Student: What is the target, and where does the binder sit?

Tutor: It is a leucine-rich repeat domain-containing protein from Prevotella. The site spans loops bearing aromatic, acidic and small polar side chains.

Student: The target sequence is: MTIPNSVTTIGDFAFCFCSGLTSVTIGNSVTTIGDYAFGGCSGLTSVTIPNSVTSIGEFAFQSCSGLTSVSIPNFVTSIGEYAFSHCPGLTSVTIGNSVTSIGDWAFRGCSGLTKLVFLAVEPPTCGEGVFEKVDKTSCQLLVPEESINKYKTADQWKEFLNILGYNGVDDVSVDTPDAVYEVYNLQGVRVGSGMREEEVSAGTLPHGVYILVSPQNRKKLKI

The starting 91-residue minibinder is: SERIRRRLRLFLRRIKLLARLLEDGEGSEEELRIQFENLVENVELFFKKNGIPFKFISSKDELSERMEKLREQLERAFERFDDDDFDEFNN

This is the structural model for those sequences.
């Protein structure tokens, strides 16, 4: 299903319990995903949240049991209470670099979570039980290299046994030194065009993880 | 408080929607049962954090009857917080 680019708000309960919804493409003018907007969408396996989104409501993806991964865009500053509670199928979550707070129980019951990438330099403030029922002994928490010690000492974050630097170099293919990339943030928004990797690293982009796309390759770069 | 009333309204909308889906035969009953049990847990967690006594108790096995019981309990809780004089209600 496609939500048109003319839409600015996905209302509270808009797709609540749409069990037949398997995927959704959200238009690039949406700024708000309302409370319970996708709550109980048990058939939803993927969602692309556009970088126009600044607000994710309470319970917005609660009980999306089929959801396997999600990326929260860089303009989101807070994640609502229960937003992803009871999403046991989530194995991977990536959170953009502007999140400063995470509401109570936001990831409670994400029991399948094995990889959690938080791009914020400062650990977000956690409400009660944010990661309750997450296996913190096996789940990898990937954070900016310069932030590892901050996350190791911050409440709830320090409970993760595997806190590692996210370097963005998981792609095994090798481009030539003069390769140029289209540069996307994790929300899928192009933030650079025709850039060499060294120009991305030396540029003015905020610290974070980016996707570099060439005609032959696609790779992540942490800067 | 207004935050508690707002959350209770969200819970009430949620349970009413689940009950309607069950009555209309939309979605599988097993999926609706899982969604109902998750809602019960969320309600109990919220009330516990806010120091409000609440425990969902139902002797009934039928999902529709359990949903009606939760709705009734939530409506009674909402009426308690719809009054400006909360202390009078407790006396």
């Amino acid at each position: 299903m496609t939500i048109p680019n003319s839409v600015t708000t996905i209302g509270d309960f808009a797709f609540c319990f749409c069990s037949g919804l398997t995927s959704v493409t959200i238009g690039n003018s949406v700024t708000t995903i309302g409370d319970y907007a996708f709550g109980g969408c048990s058939g939803l396996t993927s969602v692309t949240i556009p970088n126009s989104v600044t607000s994710i409501g309470e319970f917005a993806f609660q009980s999306c049991s089929g959801l396997t991964s999600v990326s929260i865009p860089n303009f989101v500053t807070s994640i609502g209470e229960y937003a992803f509670s009871h999403c046991p199928g989530l194995t991977s979550v990536t959170i953009g670099n502007s999140v400063t707070s995470i509401g109570d129980w936001a990831f409670r019951g994400c029991s399948g979570l094995t990889k959690l990438v938080f791009l914020a330099v400062e650990p977000p403030t956690c409400g009660e039980g944010v990661f309750e029922k997450v296996d913190k002994t096996s789940c990898q928490l990937l954070v900016p290299e310069e932030s590892i010690n901050k996350y190791k000492t911050a409440d709830q974050w320090k409970e993760f046994l595997n806190i590692l630097g996210y370097n963005g170099v998981d792609d095994v293919s090798v481009d030539t030194p003069d390769a140029v990339y289209e540069v996307y943030n994790l929300q899928g928004v192009r933030v650079g065009s025709g850039m060499r990797e060294e120009e991305v690293s030396a540029g003015t982009l905020p610290h974070g993880v980016y996707i570099l796309v060439s005609p032959q390759n696609r790779k992540k770069l942490k800067i | 408080s207004e935050r508690i009333r707002r959350r209770l309204r969200l819970f009430l909308r949620r349970i009413k929607l689940l009950a309607r889906l069950l009555e209309d035969g939309e979605g599988s009953e097993e999926e609706l049962r899982i969604q109902f049990e998750n809602l019960v847990e969320n309600v109990e967690l919220f009330f516990k954090k806010n120091g409000i006594p609440f425990k969902f108790i139902s002797s009934k096995d039928e999902l529709s009857e359990r949903m009606e019981k939760l709705r009734e309990q939530l409506e009674r809780a909402f009426e308690r917080f719809d009054d400006d004089d909360f202390d009078e209600f407790n006396n």

How should I read the comparisons?

Tutor: Every structure here, and every gain, loss or tie, is computed rather than measured. Each candidate makes swaps in the parent sequence, the best binder so far. Swapped residues are always the binder's, and their partners the target's.

Student: On helix 1, L10 rests against target F13 and D35. On helix 2, E41 hydrogen-bonds to H86 and forms salt bridges with R108 and K133. Does L10F with E41Y weaken or strengthen binding?

Tutor: It greatly weakens predicted binding. No reliable pose emerges, so contacts cannot explain why.

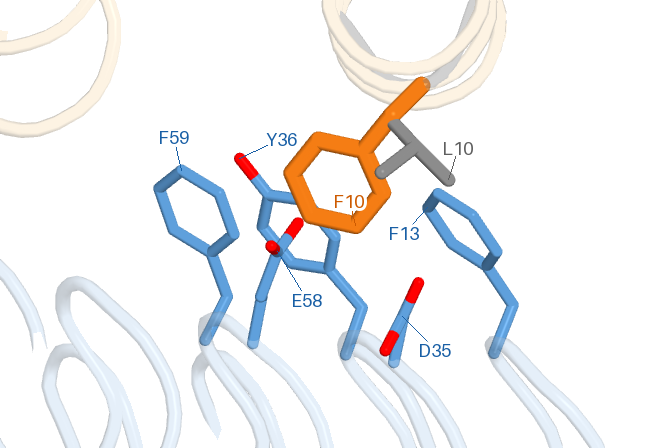
L10F overlaid on the parent's pose, with the old side chain gray, the new orange, and target F13, D35 and Y36 blue. Dashes in these pictures mark polar contacts in a single prediction; the text counts only contacts that most of the models share.

Student: Helix 2's N38 hydrogen-bonds to target S63 and touches H86. Is N38Q with E41Y an improvement?

Tutor: No, a predicted step backward. Q38 keeps those contacts, while Y41 hydrogen-bonds to R108 but forms no salt bridges. Losing the charge may be the cost.

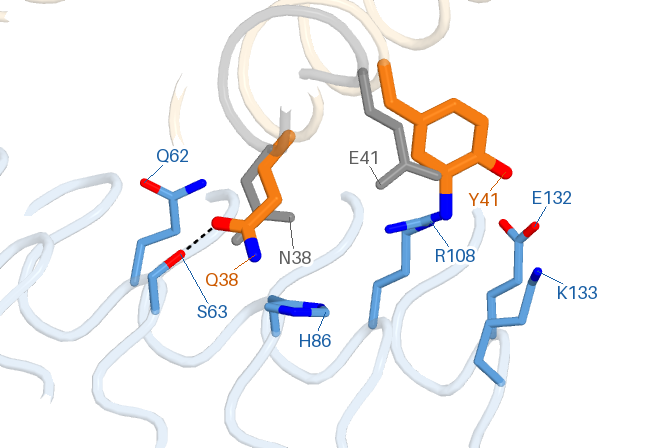
E41Y and N38Q near target S63, H86, R108 and K133.

Student: On helix 1, R14 lies against target F13, F17 and Y36 and hydrogen-bonds to Q62, while L21 touches F17. Estimate whether R14Y with L21R improves, impairs or maintains binding.

Tutor: It likely improves greatly, and both swaps enter the parent sequence. Y14 gives up Q62 but keeps the aromatic partners and adds C16; R21 still meets F17. A ring plausibly suits this hydrophobic patch better than a charge, though the swaps come together.

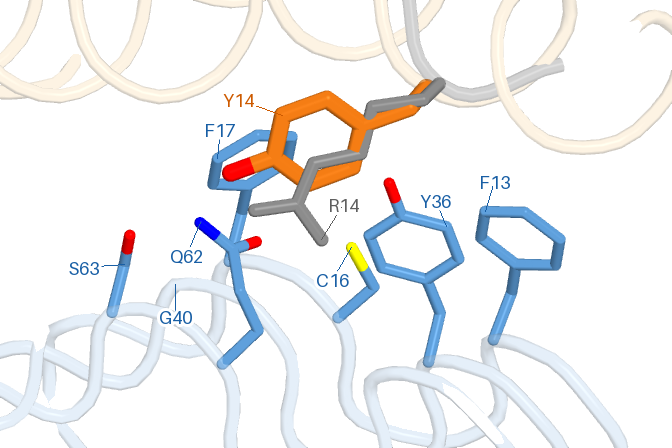
R14Y among target F13, C16, F17 and Y36.

Student: Helix 1's L17 touches target F13, C16 and F17. Helix 2's N42 hydrogen-bonds to H86 and has a backbone hydrogen bond with Y82. Would L17M with N42L outcompete the parent sequence?

Tutor: No, it is predicted to lose. M17 keeps its partners; L42 spreads across F59, Q62, Y82, S85 and H86 but loses the H86 bond. The contacts don't single out a culprit.

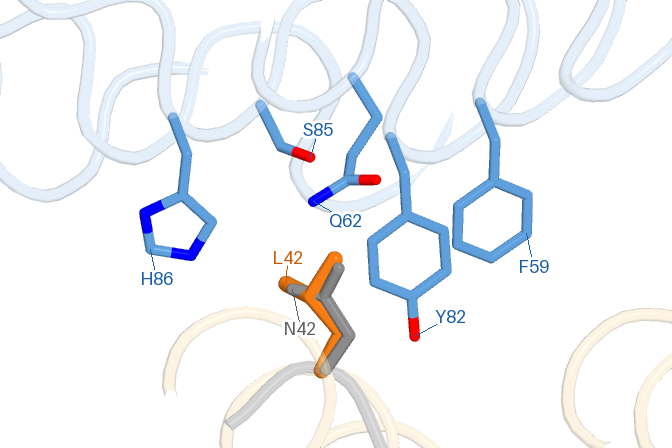
N42L beside target Q62, Y82 and H86.

Student: Helix 1's L18 touches target F17. On helix 2, E41 pairs with R108 and K133, L45 covers W105 and R108, and F46 grazes Y82 and W105. Do L18F, E41L, L45Q and F46I weaken or strengthen binding?

Tutor: They sharply weaken it in the model. F18 keeps F17 and I46 meets Y82, but L41 only brushes R108 and Q45 retains just W105. Releasing that target arginine probably contributes.

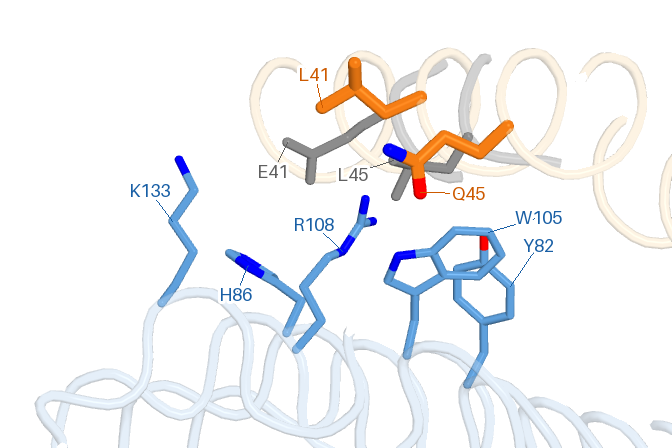
L45Q and E41L near target W105, R108 and K133.

Student: Helix 1's R7 forms salt bridges with target E58 and E81 and touches F59 and Y82. Is R7I, with N42L again, an improvement?

Tutor: No, it is predicted to be on par, so the parent stays. I7 lies against E58 and F59, and L42 again trades its H86 bond for packing. Nonpolar contact may offset the lost polar bonds.

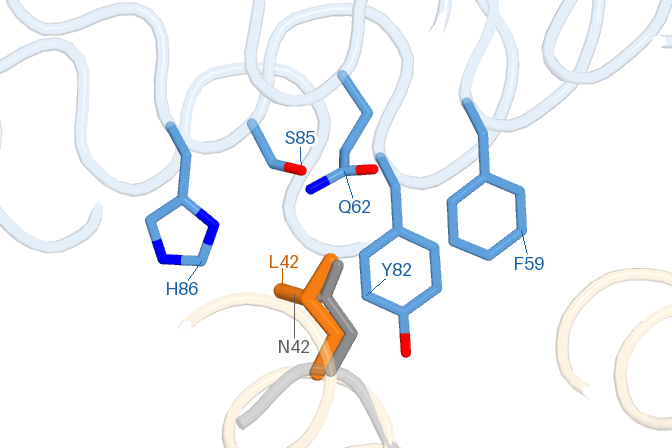
N42L with target Q62, Y82, S85 and H86.

Student: R21 touches target F17, N38 bonds to S63 and H86, and L45 and F46 adjoin W105. Do you estimate that R21I, N38H, L45Q and F46P improve, impair or maintain binding?

Tutor: They likely impair it severely. H38 loses the H86 bond, Q45 leaves R108, and helix 1's contacts shift. Proline may also distort helix 2.

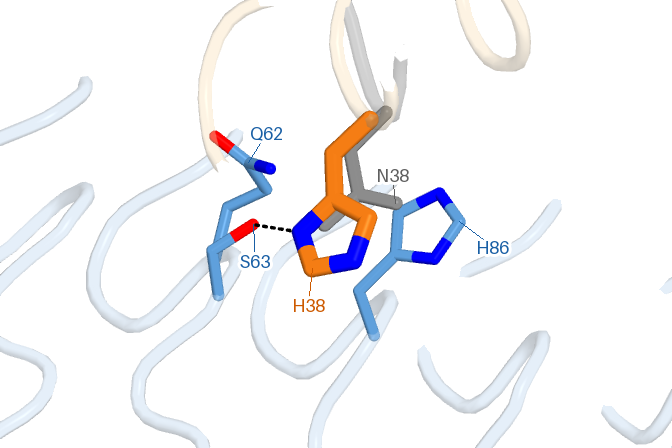
N38H beside target Q62, S63 and H86.

Student: R7 pairs with target E58 and E81, and R21 rests on F17. Would R7I with R21L outcompete the parent sequence?

Tutor: Plausibly not; the predictions look evenly matched, and neither swap is kept. I7 again meets E58 and F59, and L21 meets F17. Restoring leucine seems to cost little, which points to R14Y as the main source of the earlier gain.

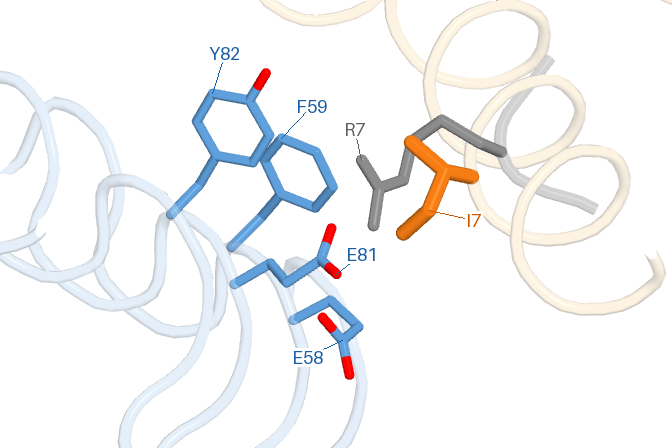
R7I near target E58, F59 and E81.

Student: Along helix 1, R3 and R7 pair with target E81, F11 touches F59, and R13 touches F13. Do R3E, R7F, F11Y and R13Q weaken or strengthen binding?

Tutor: Predicted binding is far weaker. F7, Y11 and Q13 all pack, but the salt bridges from positions 3 and 7 vanish, and E3 sits near E81. Repulsion between those acids probably adds to the loss.

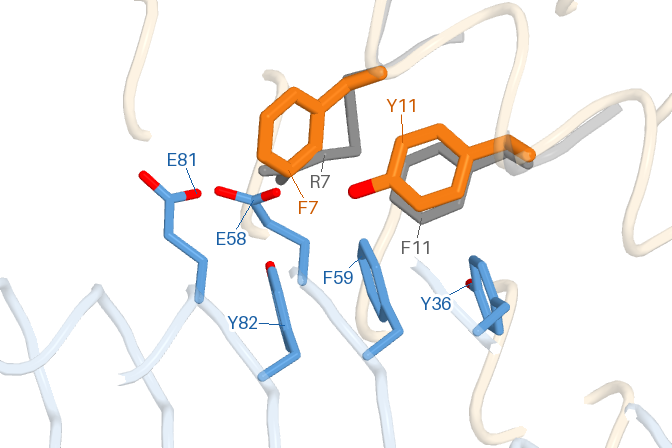
R7F and F11Y near target E58, F59 and E81.

Student: L17 and L18 contact target F17, while N38 and N42 bond to H86. Is the candidate with L17Y, L18I, N38L and N42W an improvement?

Tutor: No, a large computed step backward. The F17 contacts persist and W42 bonds to S85, but binder positions 38, 41 and 42 all lose their H86 bonds. Greasier side chains seem ill suited to that polar network.

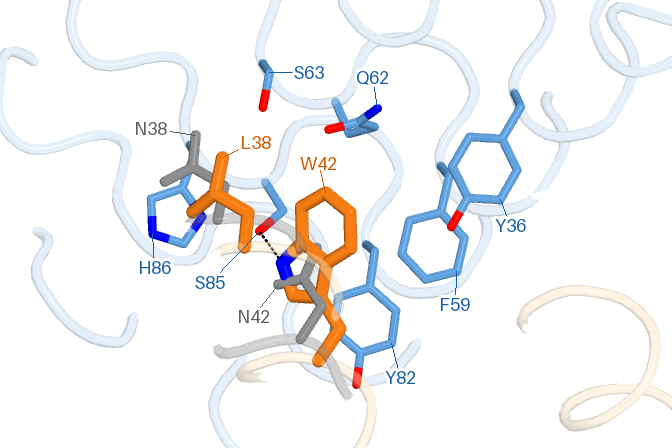
N42W and N38L around target S63, S85 and H86.

Student: R3 pairs with target E81, those same asparagines hold H86, and F46 skims Y82 and W105. What is your estimate for R3N, N38L, N42L and F46Y?

Tutor: They likely impair binding greatly. N3 has no lasting partner, the leucines cannot bond to S63 or H86, and Y46 remains peripheral. Lost polar contacts on both helices may be responsible.

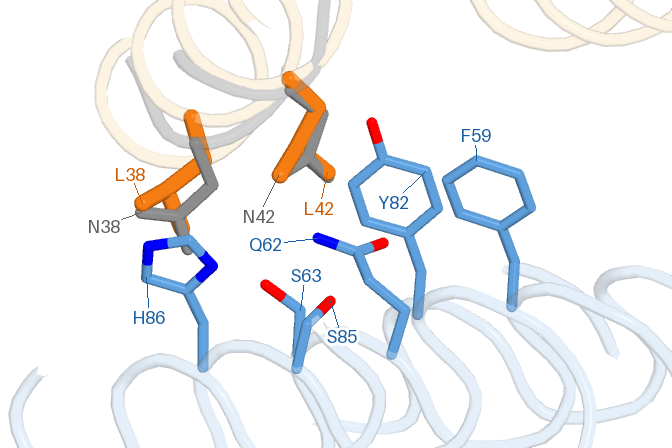
N42L and N38L around target S63, Y82 and H86.

Student: L17 sits on target F17, N42 on Y82 and L45 on W105, while helix 2's K49 pairs with D104 and E128. Would L17F, N42L, L45F and K49I outcompete the parent sequence?

Tutor: No, that candidate is expected to lose badly. Its placement is too uncertain for contacts to supply a reason.

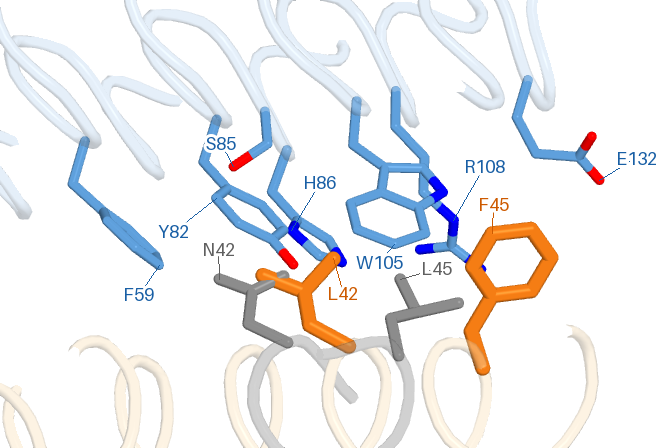
N42L and L45F with target Y82, H86, W105 and R108.

Student: R7 pairs with target E58 and E81, and L18 touches F17. On helix 2, E31 bonds to S42 and L39 grazes Y36. Do R7N, L18I, E31D and L39H weaken or strengthen binding?

Tutor: They weaken it in the prediction. I18, D31 and H39 keep their partners, but N7 hardly reaches the acids. It may lose arginine's salt bridges without offering isoleucine's packing.

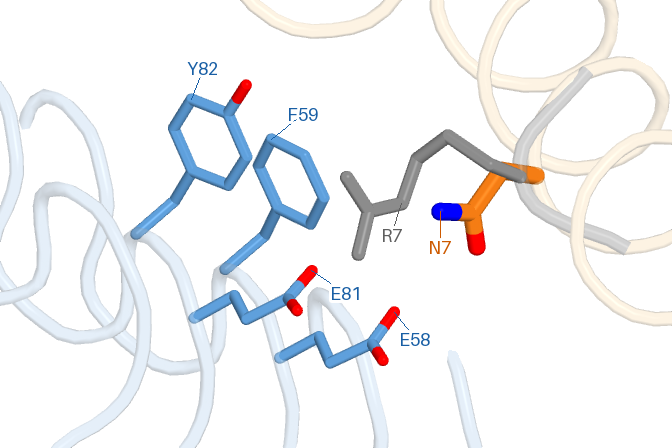
R7N near target E58, F59 and E81.

Student: L18 meets target F17, E31 holds S42, E41 holds H86, R108 and K133, and F46 brushes W105. Are L18R, E31A, E41T and F46Y together an improvement?

Tutor: No, a big predicted step backward. A31 releases S42, T41 scarcely reaches R108, and helix 1 sheds some packing. Removing the acids could matter, as could placing a charge against target F17.

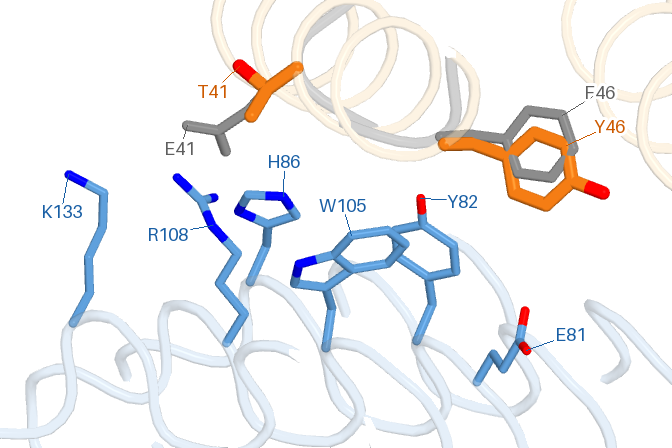
E41T and F46Y near target Y82, H86, W105 and R108.

Student: R7 and E41 each face opposite charges on the target. Estimate whether R7A with E41R improves, impairs or maintains binding.

Tutor: It likely impairs it heavily. A7 makes no stable contact, and R41 approaches target R108, probably turning attraction into repulsion.

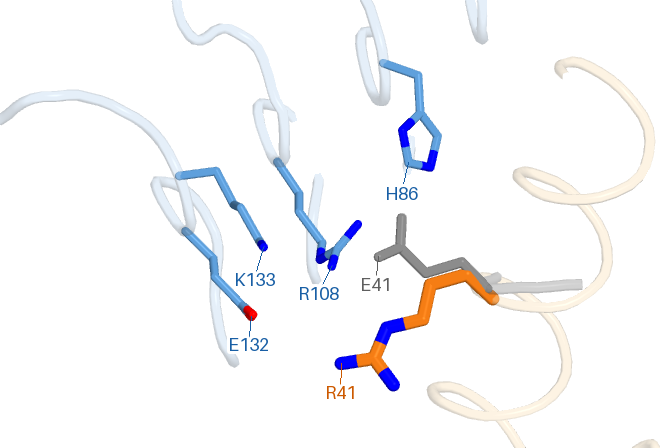
E41R beside target H86, R108 and K133.

Student: R7 and E41 have those same charged partners, F11 touches target F59, and helix 2's E30 has no regular partner. Would R7I, F11M, E30S and E41D outcompete the parent sequence?

Tutor: Yes, it is predicted to, and all four swaps carry forward. I7 meets E58 and F59, M11 reaches both F59 and Y82, and S30 stays free. D41 loses K133 but keeps its R108 salt bridge and H86 bond, and now packs against H86. Flexible methionine and a shorter acid may fit more snugly, though no swap is isolated.

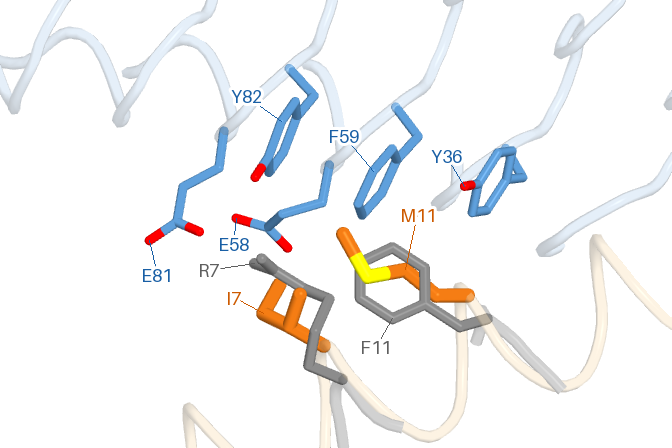
R7I and F11M near target E58, F59 and Y82.

Student: L18 and R21 touch target F17, L39 grazes Y36 and Q62, and K49 pairs with D104 while resting on W105. Do L18M, R21E, L39V and K49M weaken or strengthen binding?

Tutor: They weaken modelled binding. M18 and E21 still meet F17, and V39 brushes Q62. M49 keeps W105 but loses the D104 salt bridge, a plausible contributor.

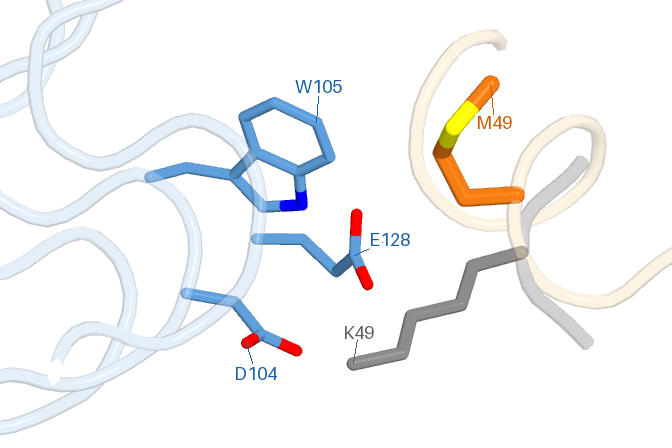
K49M beside target D104, W105 and E128.

Student: R3 pairs with target E81, helix 1's R6 with D35 and E58, and K49 with D104; R13 lies on F13. Is the candidate with R3F, R6K, R13E and K49F an improvement?

Tutor: No, it is predicted to be far worse, with no dependable pose. Removing positive charge opposite an acidic surface may hurt, but there are no contacts to confirm that.

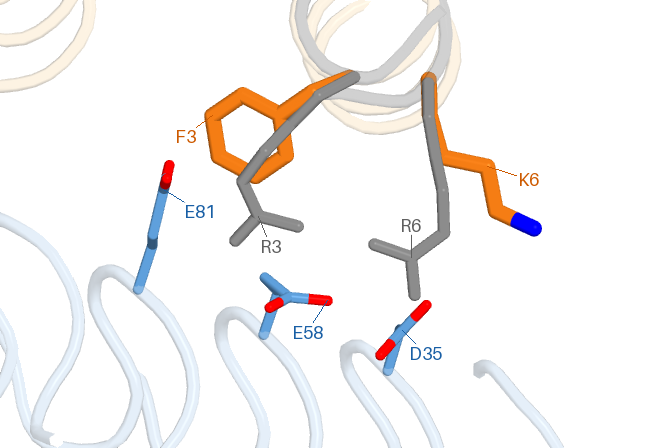
R3F and R6K overlaid on the parent's pose near target D35, E58 and E81.

Student: Which design is best overall?

Tutor: The one carrying R7I, F11M, R14Y, L21R, E30S and E41D. It is predicted to bind far better than the start, with a confidently modelled interface.

Its sequence is: SERIRRILRLMLRYIKLLARRLEDGEGSESELRIQFENLVDNVELFFKKNGIPFKFISSKDELSERMEKLREQLERAFERFDDDDFDEFNN

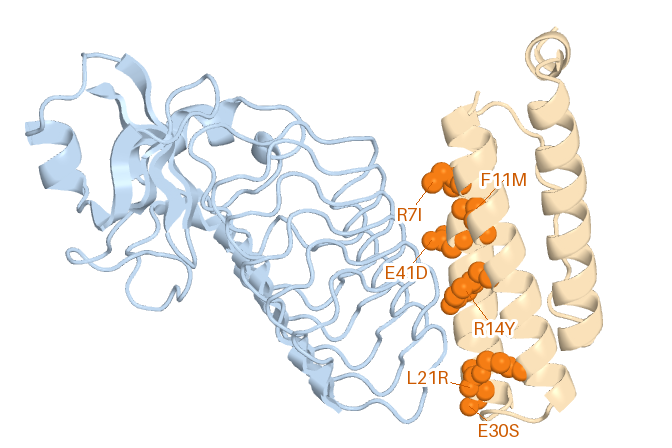
The final complex, with the target pale blue, the binder pale orange, and side chains that differ from the start as orange spheres.

Student: What does this target want from a binder?

Tutor: On helix 1, the predictions favor tyrosine at 14 and leucines at 10, 17 and 18, covering the target's F13, F17 and Y36 patch. Methionine at 11 and isoleucine at 7 cover target F59, though arginine also serves at 7. Arginines at 3 and 6 meet the target's acids, while position 21 appears to accept arginine or leucine.

On helix 2, they favor asparagine at 38 for target S63 and H86, an acid at 41 for R108, leucine at 45 for W105, and lysine at 49 for D104. Asparagine at 42 joins the polar network, although leucine can be tolerated.

Because the swaps come in groups, these preferences are inferences. The predictions argue against placing like charges together, removing the acid at 41, shrinking position 7 until it loses contact, and replacing the polar contacts around target H86 wholesale with hydrophobic bulk.